# Reading the interface between a minibinder and a Bacteroides glycoside transferase

The target was a family 2 glycoside transferase from Bacteroides, possibly a single domain of it.

Target sequence: MPFVSVVLPAYKATCLKEAVHSILSQTYRDFELIIVNDASPENVKEVVAKFQDERLAYYENEYNVGGKDLVKQWNDYCLPKTSGEWVVMASDDDMYAPTYLEEMVKLTEKYSQYDLFHCRVNKINIFFWGG

Starting minibinder sequence: NDSFKYRLFIPTAALIKLLKDLLKEIKRAIKKEPTPDLEEHKAVAESMISLLESGEPVQPKTGEERLRIRRLFAYMRSLRGQDDDDQ

Computed backbone of the complex, before any changes:
Amino acid sequence: MPFVSVVLPAYKATCLKEAVHSILSQTYRDFELIIVNDASPENVKEVVAKFQDERLAYYENEYNVGGKDLVKQWNDYCLPKTSGEWVVMASDDDMYAPTYLEEMVKLTEKYSQYDLFHCRVNKINIFFWGG
Amino acid sequence: NDSFKYRLFIPTAALIKLLKDLLKEIKRAIKKEPTPDLEEHKAVAESMISLLESGEPVQPKTGEERLRIRRLFAYMRSLRGQDDDDQ
């Protein structure tokens, strides 16, 4: 089982190739990438199909969920597909610095009592809560 | 058994979007039947969105604040349960 599940709900294909490449090129390697095509009218499937990586899993929703209900998209269509201890939400229009996951993992080790972090994509600023 | 079972790393912009959608669900539920719990969830979500949009971190200062945030995310998870009881 991977330590990290990177979940990428995909709808816009415009920057998707760059987003996926930036995740698969991370210095930290022990992760799965779960792409959920949210019934996009764009060529999301074709973009993802150009990547061959054993960590990559691709799913399609039957209809667009996230356009109306992001909570349902997250709870019902994304999280159940994950097997990692940590879940990282990714976006189809962001690029991730090469060390993004490596730095995230270091933070989870340094601040092991916390279970939620939020940050800016191009710079990790740590903001904590947890039990 | 932990109602907040996922450890989460989320970009701040994505967190804002998620909270805004959750706030819409909360407001709809309040319109149907207001409760003190729903009013608490509303206030927490609104406070978090306001801080995050101003560029400030969400950083609970007390155990009570942490519990209110945990209850908000437990509420979010409860909205999933229409198609199963994953208790």

Every structure and outcome here was predicted by computer, with nothing measured in the lab.

## The binder's helices and strand

The first variant was Leu22Val/Gly55Trp. The binder's Leu22, in its first helix, rested against target Val71, while Gly55, in a loop, grazed target Arg120. With both substitutions, predicted binding was weakened. No reliable pose emerged, so the cause could be lost packing, lost loop flexibility or both.

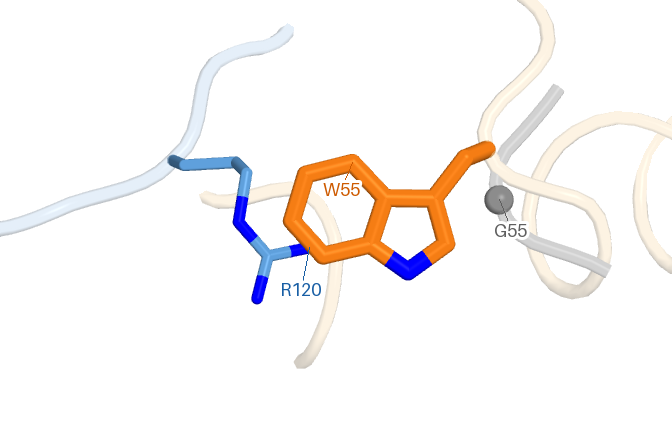
Gly55Trp near target Arg120, with the old residue in gray, the new one in orange and the target in blue. These views use one predicted model apiece and draw its polar contacts as dashes; the text counts only contacts that most of the models share.

Ile69Trp altered a third-helix residue that lay against target Trp129. The change left the expected affinity about the same. The tryptophan met target Phe127 instead, apparently trading one aromatic partner for another, and the starting design remained the parent sequence.

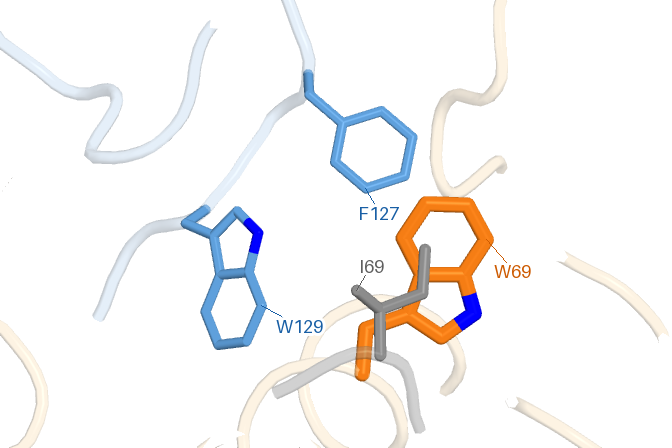
Ile69Trp with target Phe127 and Trp129.

Next came Arg7Phe/Arg80Tyr. On the binder's strand, Arg7 formed a salt bridge with target Glu85 and leaned on Trp86 and Asp115; binder Arg80, in a loop, touched target Asn75. The modelled complex was weaker, and its geometry was uncertain. Removing a positive charge beside acidic residues is a plausible cause, though neither substitution was tested alone.

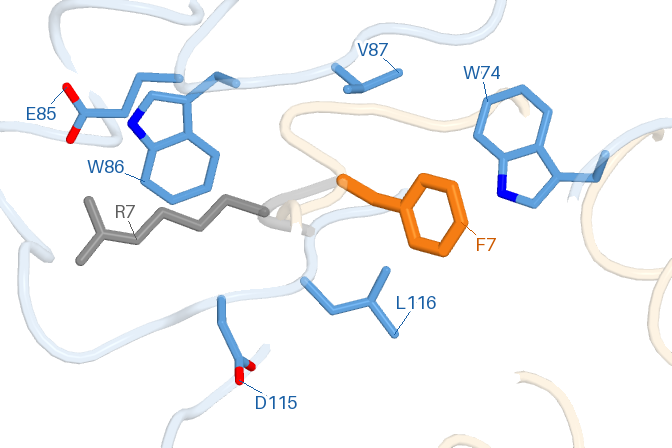
Arg7Phe among target Glu85, Trp86, Val87 and Asp115.

Arg7Met/Thr12Tyr changed the same arginine along with binder Thr12, which hydrogen-bonded to target His118 and the backbone of Cys119. Binding was predicted to weaken. The binder could not be placed with confidence, but methionine cannot form a salt bridge, and tyrosine is probably too long to reproduce threonine's hydrogen bonds.

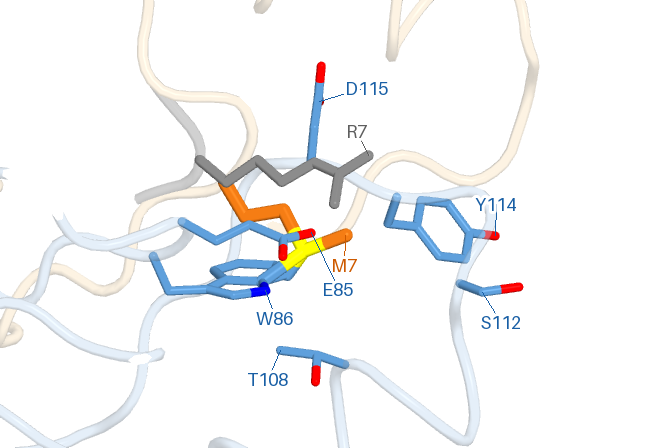
Arg7Met near target Glu85, Trp86 and Asp115.

## The third helix beside target Asn75

Met76Tyr replaced a methionine that touched target Val71 and hydrogen-bonded through its backbone to target Asn75. The change sharply decreased the computed affinity. There was no dependable pose to inspect, but a rigid ring may not fit where flexible methionine did.

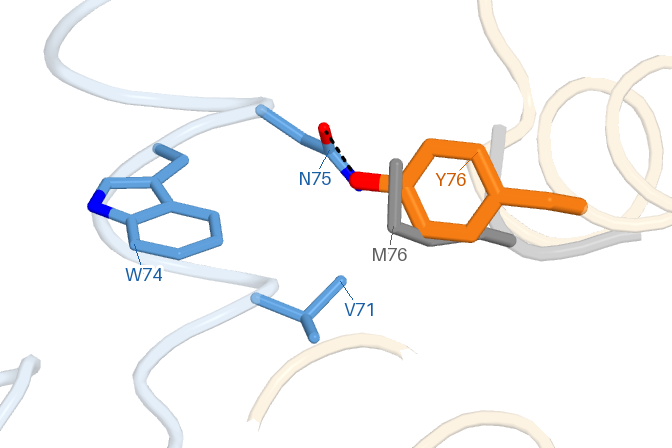
Met76Tyr with target Val71, Trp74 and Asn75.

One position along, Arg77Glu reversed the charge of a residue that only brushed target Asn75 and Leu79. The predicted complex was far tighter, and this variant became the parent sequence. Glu77 itself hardly touched Asn75, but binder Arg7 gained a salt bridge to target Asp115 and hydrogen bonds to the backbones of Ser112 and Tyr114. The benefit therefore seems indirect, perhaps a better seating of the strand.

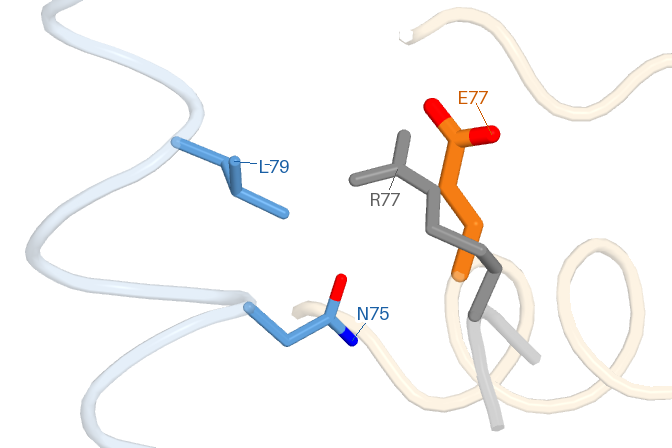
Arg77Glu beside target Asn75 and Leu79.

## The middle loop and the strand's backbone

Lys27Glu/Thr62Ala changed a first-helix residue and a loop residue, neither in lasting contact with the target. Predicted binding was essentially unchanged. The replacements made no steady contacts either, which probably explains the tolerance.

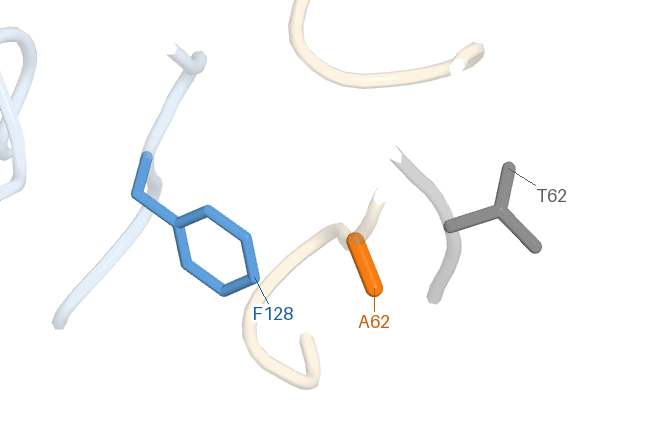
Thr62Ala with target Phe128.

In the same loop, Pro57Asp replaced a proline that skimmed target His118 and Phe127. The expected affinity hardly moved. Asp57 settled against His118 and formed a salt bridge with target Arg120, which also gained hydrogen bonds to the loop's backbone. Such polar contacts may only repay the cost of displacing water.

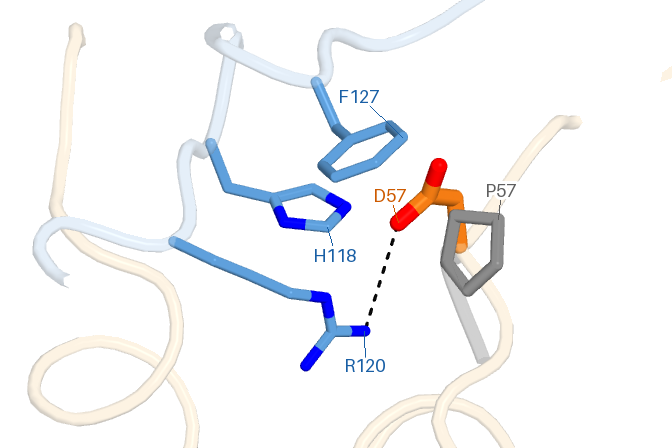
Pro57Asp with target His118, Arg120 and Phe127.

Leu8Pro/Leu79Met paired a strand substitution with one in the third helix. Binder Leu8 nestled against target Val87 and Leu116 and made backbone hydrogen bonds with Asp115 and Phe117, whereas binder Leu79 scarcely reached target Asn75. The modelled complex was far weaker, with no trustworthy pose. Proline is the likelier culprit because it lacks the amide hydrogen used in strand pairing, but its effect was not isolated.

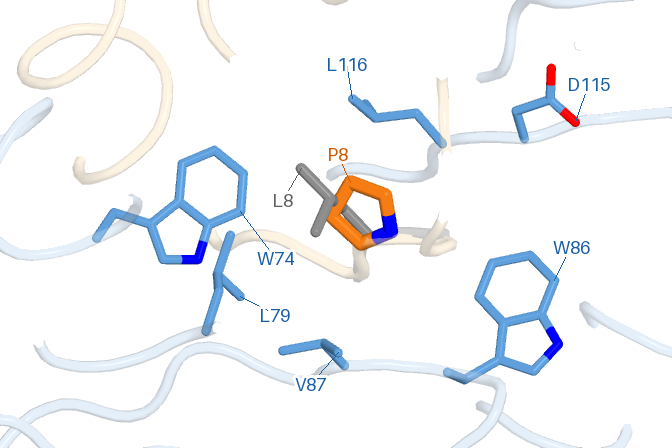
Leu8Pro among target Trp74, Val87, Asp115 and Leu116.

Back in the loop, Val58Lys altered a residue whose backbone hydrogen-bonded to target His118. Computed binding stayed about level. Lys58 made no persistent contact, but binder Gln59 now touched target Phe128, possibly offsetting the loss.

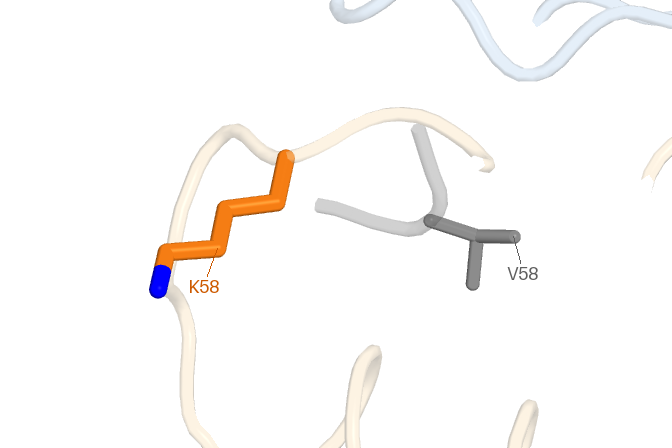
Val58Lys, with the old binder laid onto the new pose and no target residue close enough to draw.

## The strand and the first helix near target Leu70

The next variant was Arg7His/Lys17Glu. In the parent sequence, Arg7 formed salt bridges with target Glu85 and Asp115, while Lys17 only grazed target Leu70. The pair greatly decreased the predicted affinity. His7 kept the strand paired and hydrogen-bonded to Asp115, but the salt bridges were gone, and Glu17 remained peripheral. This suggests that position 7 needs arginine's reach and charge, although the charge reversal at 17 may have contributed.

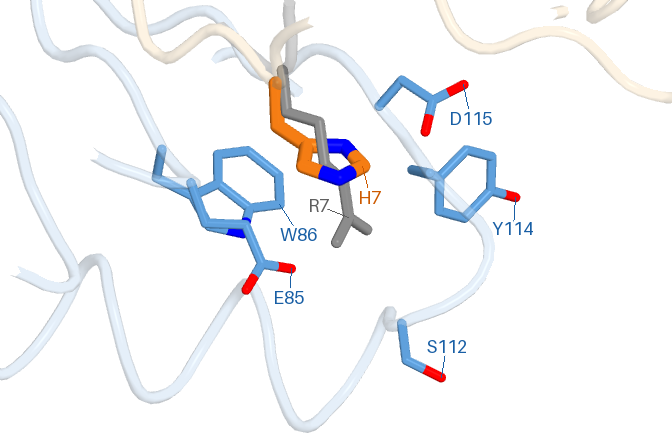
Arg7His with target Glu85, Trp86, Ser112, Tyr114 and Asp115.

Ala14Met/Asp21Ala lay within the first helix. Ala14 had no steady partner, while Asp21 touched target Leu70 and hydrogen-bonded to its backbone, close to the negative charge of target Asp69. The complex was predicted to be tighter, and both substitutions were carried forward. Met14 reached target Trp74, Met89, Ala90 and Ser91, and Ala21 still touched Leu70. Filling a largely hydrophobic space and relieving repulsion could each have helped.

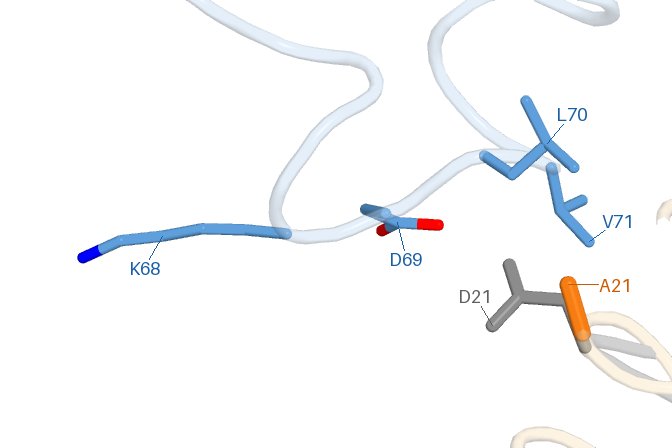
Asp21Ala beside target Lys68, Asp69, Leu70 and Val71.

## Around target Trp129 and Leu79

Phe73Tyr added a hydroxyl to a third-helix ring that sat against target Trp129. In the parent sequence, it weakened predicted binding dramatically. Tyr73 touched target Trp129 and Leu116, but other contacts disappeared, including that of binder Met76 with target Val71. Burying a polar group among these hydrophobic side chains was probably costly.

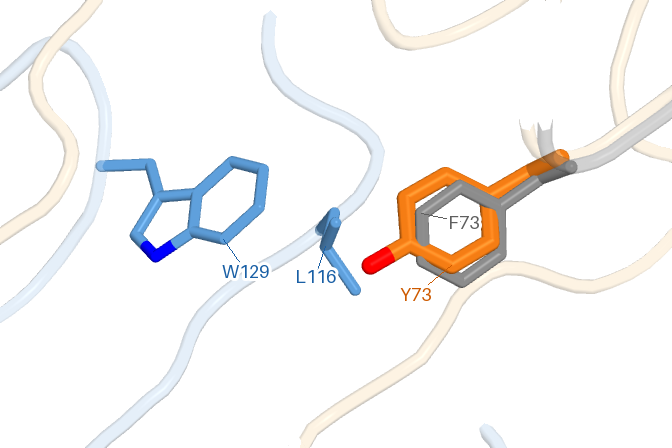
Phe73Tyr with target Leu116 and Trp129.

Just before the strand, Tyr6Ile replaced a ring resting on target Leu79. The change decreased the expected affinity. Ile6 still reached that leucine, but binder Arg7 lost its salt bridge to target Asp115 and its hydrogen bonds to Ser112 and Tyr114. The tyrosine may help hold its neighbor in position.

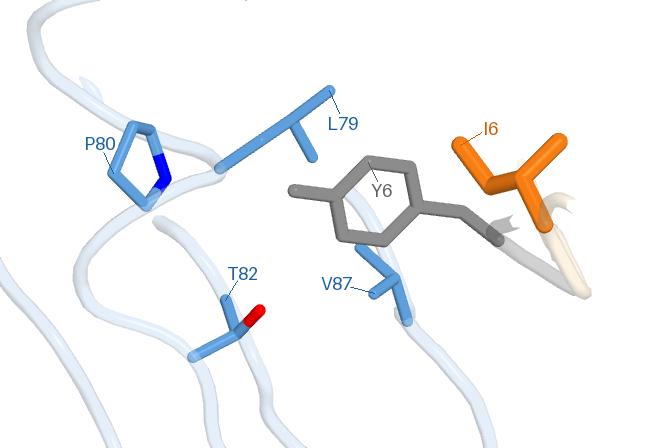
Tyr6Ile near target Leu79, Pro80, Thr82 and Val87.

Ile16Ala/Glu77Arg trimmed a first-helix residue with no stable target contact and restored arginine where Glu77 brushed target Asn75. The modelled complex was weaker. Arg77 hydrogen-bonded to Asn75 and touched target Leu79, yet binder Arg7 lost its hydrogen bonds to target Ser112 and Tyr114. That fits an indirect benefit from Glu77, though losing Ile16 might also have loosened the binder's own fold.

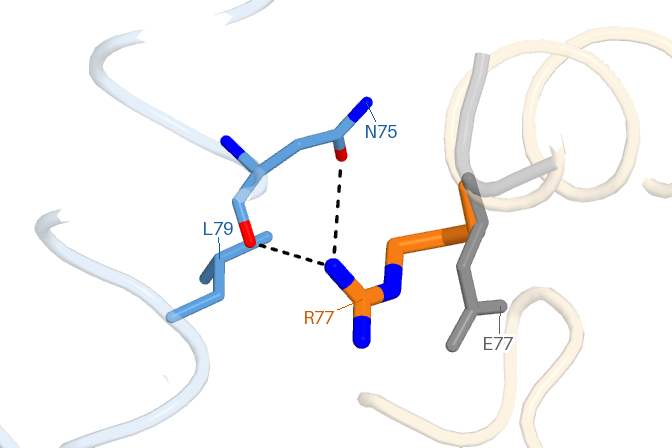
Glu77Arg beside target Asn75 and Leu79.

## The first helix near target Asp69

In Lys17Gln/Glu25Lys, the original Lys17 lightly touched target Leu70, and Glu25 sat near the similarly charged target Asp69. Predicted binding improved, making this the new parent sequence. Lys25 formed a salt bridge with Asp69 and lay against target Val71, while Gln17 remained marginal. Turning repulsion into attraction is the likeliest explanation, although the substitutions were only tested together.

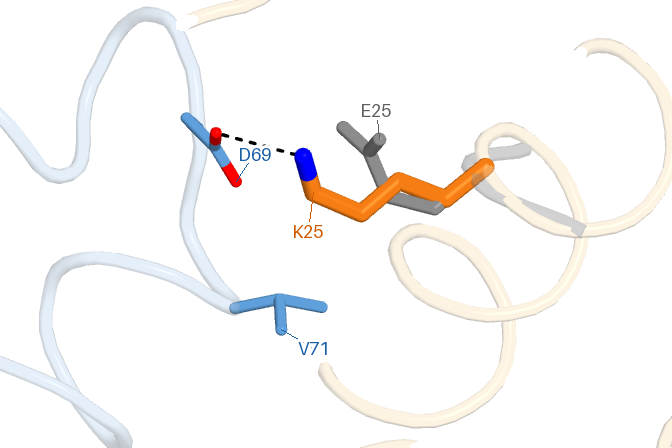
Glu25Lys with target Asp69 and Val71.

## The pocket beside the strand

Phe9Met changed a strand residue surrounded by target Trp86, Val88, Met104, Leu107, Thr108 and Phe117. It did not appreciably alter the computed affinity. Met9 kept the backbone hydrogen bonds to target Val87 and Met89 and still touched Val88, Met104 and Phe117, which apparently sufficed.

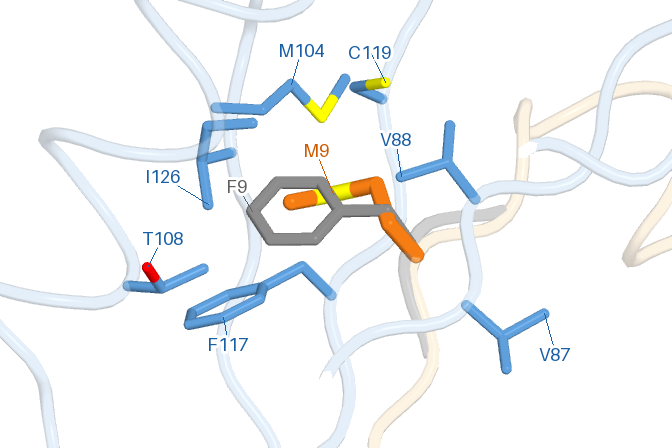
Phe9Met among target Val88, Met104, Thr108 and Phe117.

Phe9Leu replaced the same ring with a branched side chain. The predicted complex was essentially no different, so phenylalanine stayed. Leu9 made the same contacts as methionine had, suggesting that this pocket accepts hydrophobic side chains whether or not they are aromatic.

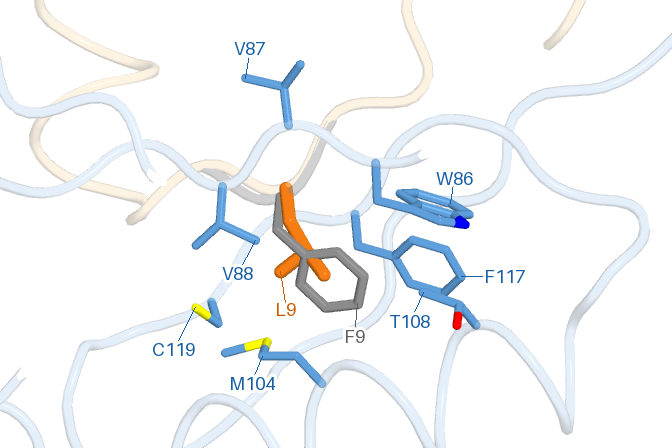
Phe9Leu among target Trp86, Val88, Met104 and Phe117.

## What this target wants from a binder

The best design carried Ala14Met/Lys17Gln/Asp21Ala/Glu25Lys/Arg77Glu. It was predicted to bind far better than the start, with a confidently modelled interface.

Final sequence: NDSFKYRLFIPTAMLIQLLKALLKKIKRAIKKEPTPDLEEHKAVAESMISLLESGEPVQPKTGEERLRIRRLFAYMESLRGQDDDDQ

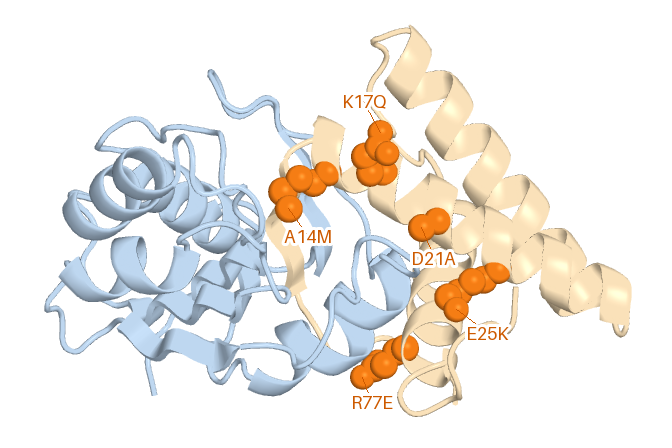
The final complex, with the target in pale blue, the binder in pale orange and side chains that differ from the start as orange spheres.

The predictions favor a binder strand, residues 7 to 11, whose backbone pairs with target Val87 and Met89 on one side and Asp115, Phe117 and Cys119 on the other. Along it, they favor arginine at 7 to reach target Glu85 and Asp115, leucine at 8, and phenylalanine, methionine or leucine at 9. The flanking Tyr6 is worth keeping, as is probably Thr12.

On the binder's first helix, the favored combination is methionine at 14 beside target Trp74 and Met89, leucine at 22, and alanine at 21 with lysine at 25 near target Asp69, though all of this rests on paired substitutions. On the third helix, the predictions favor phenylalanine at 73 against target Trp129, methionine at 76 against target Val71, and glutamate at 77 despite its slight contact.

They argue against proline at binder position 8, tyrosine at 73 or 76, losing Arg7, and placing acidic side chains near target Asp69. The substitutions tried at binder loop positions 57, 58 and 62 made little predicted difference, even when one added a salt bridge.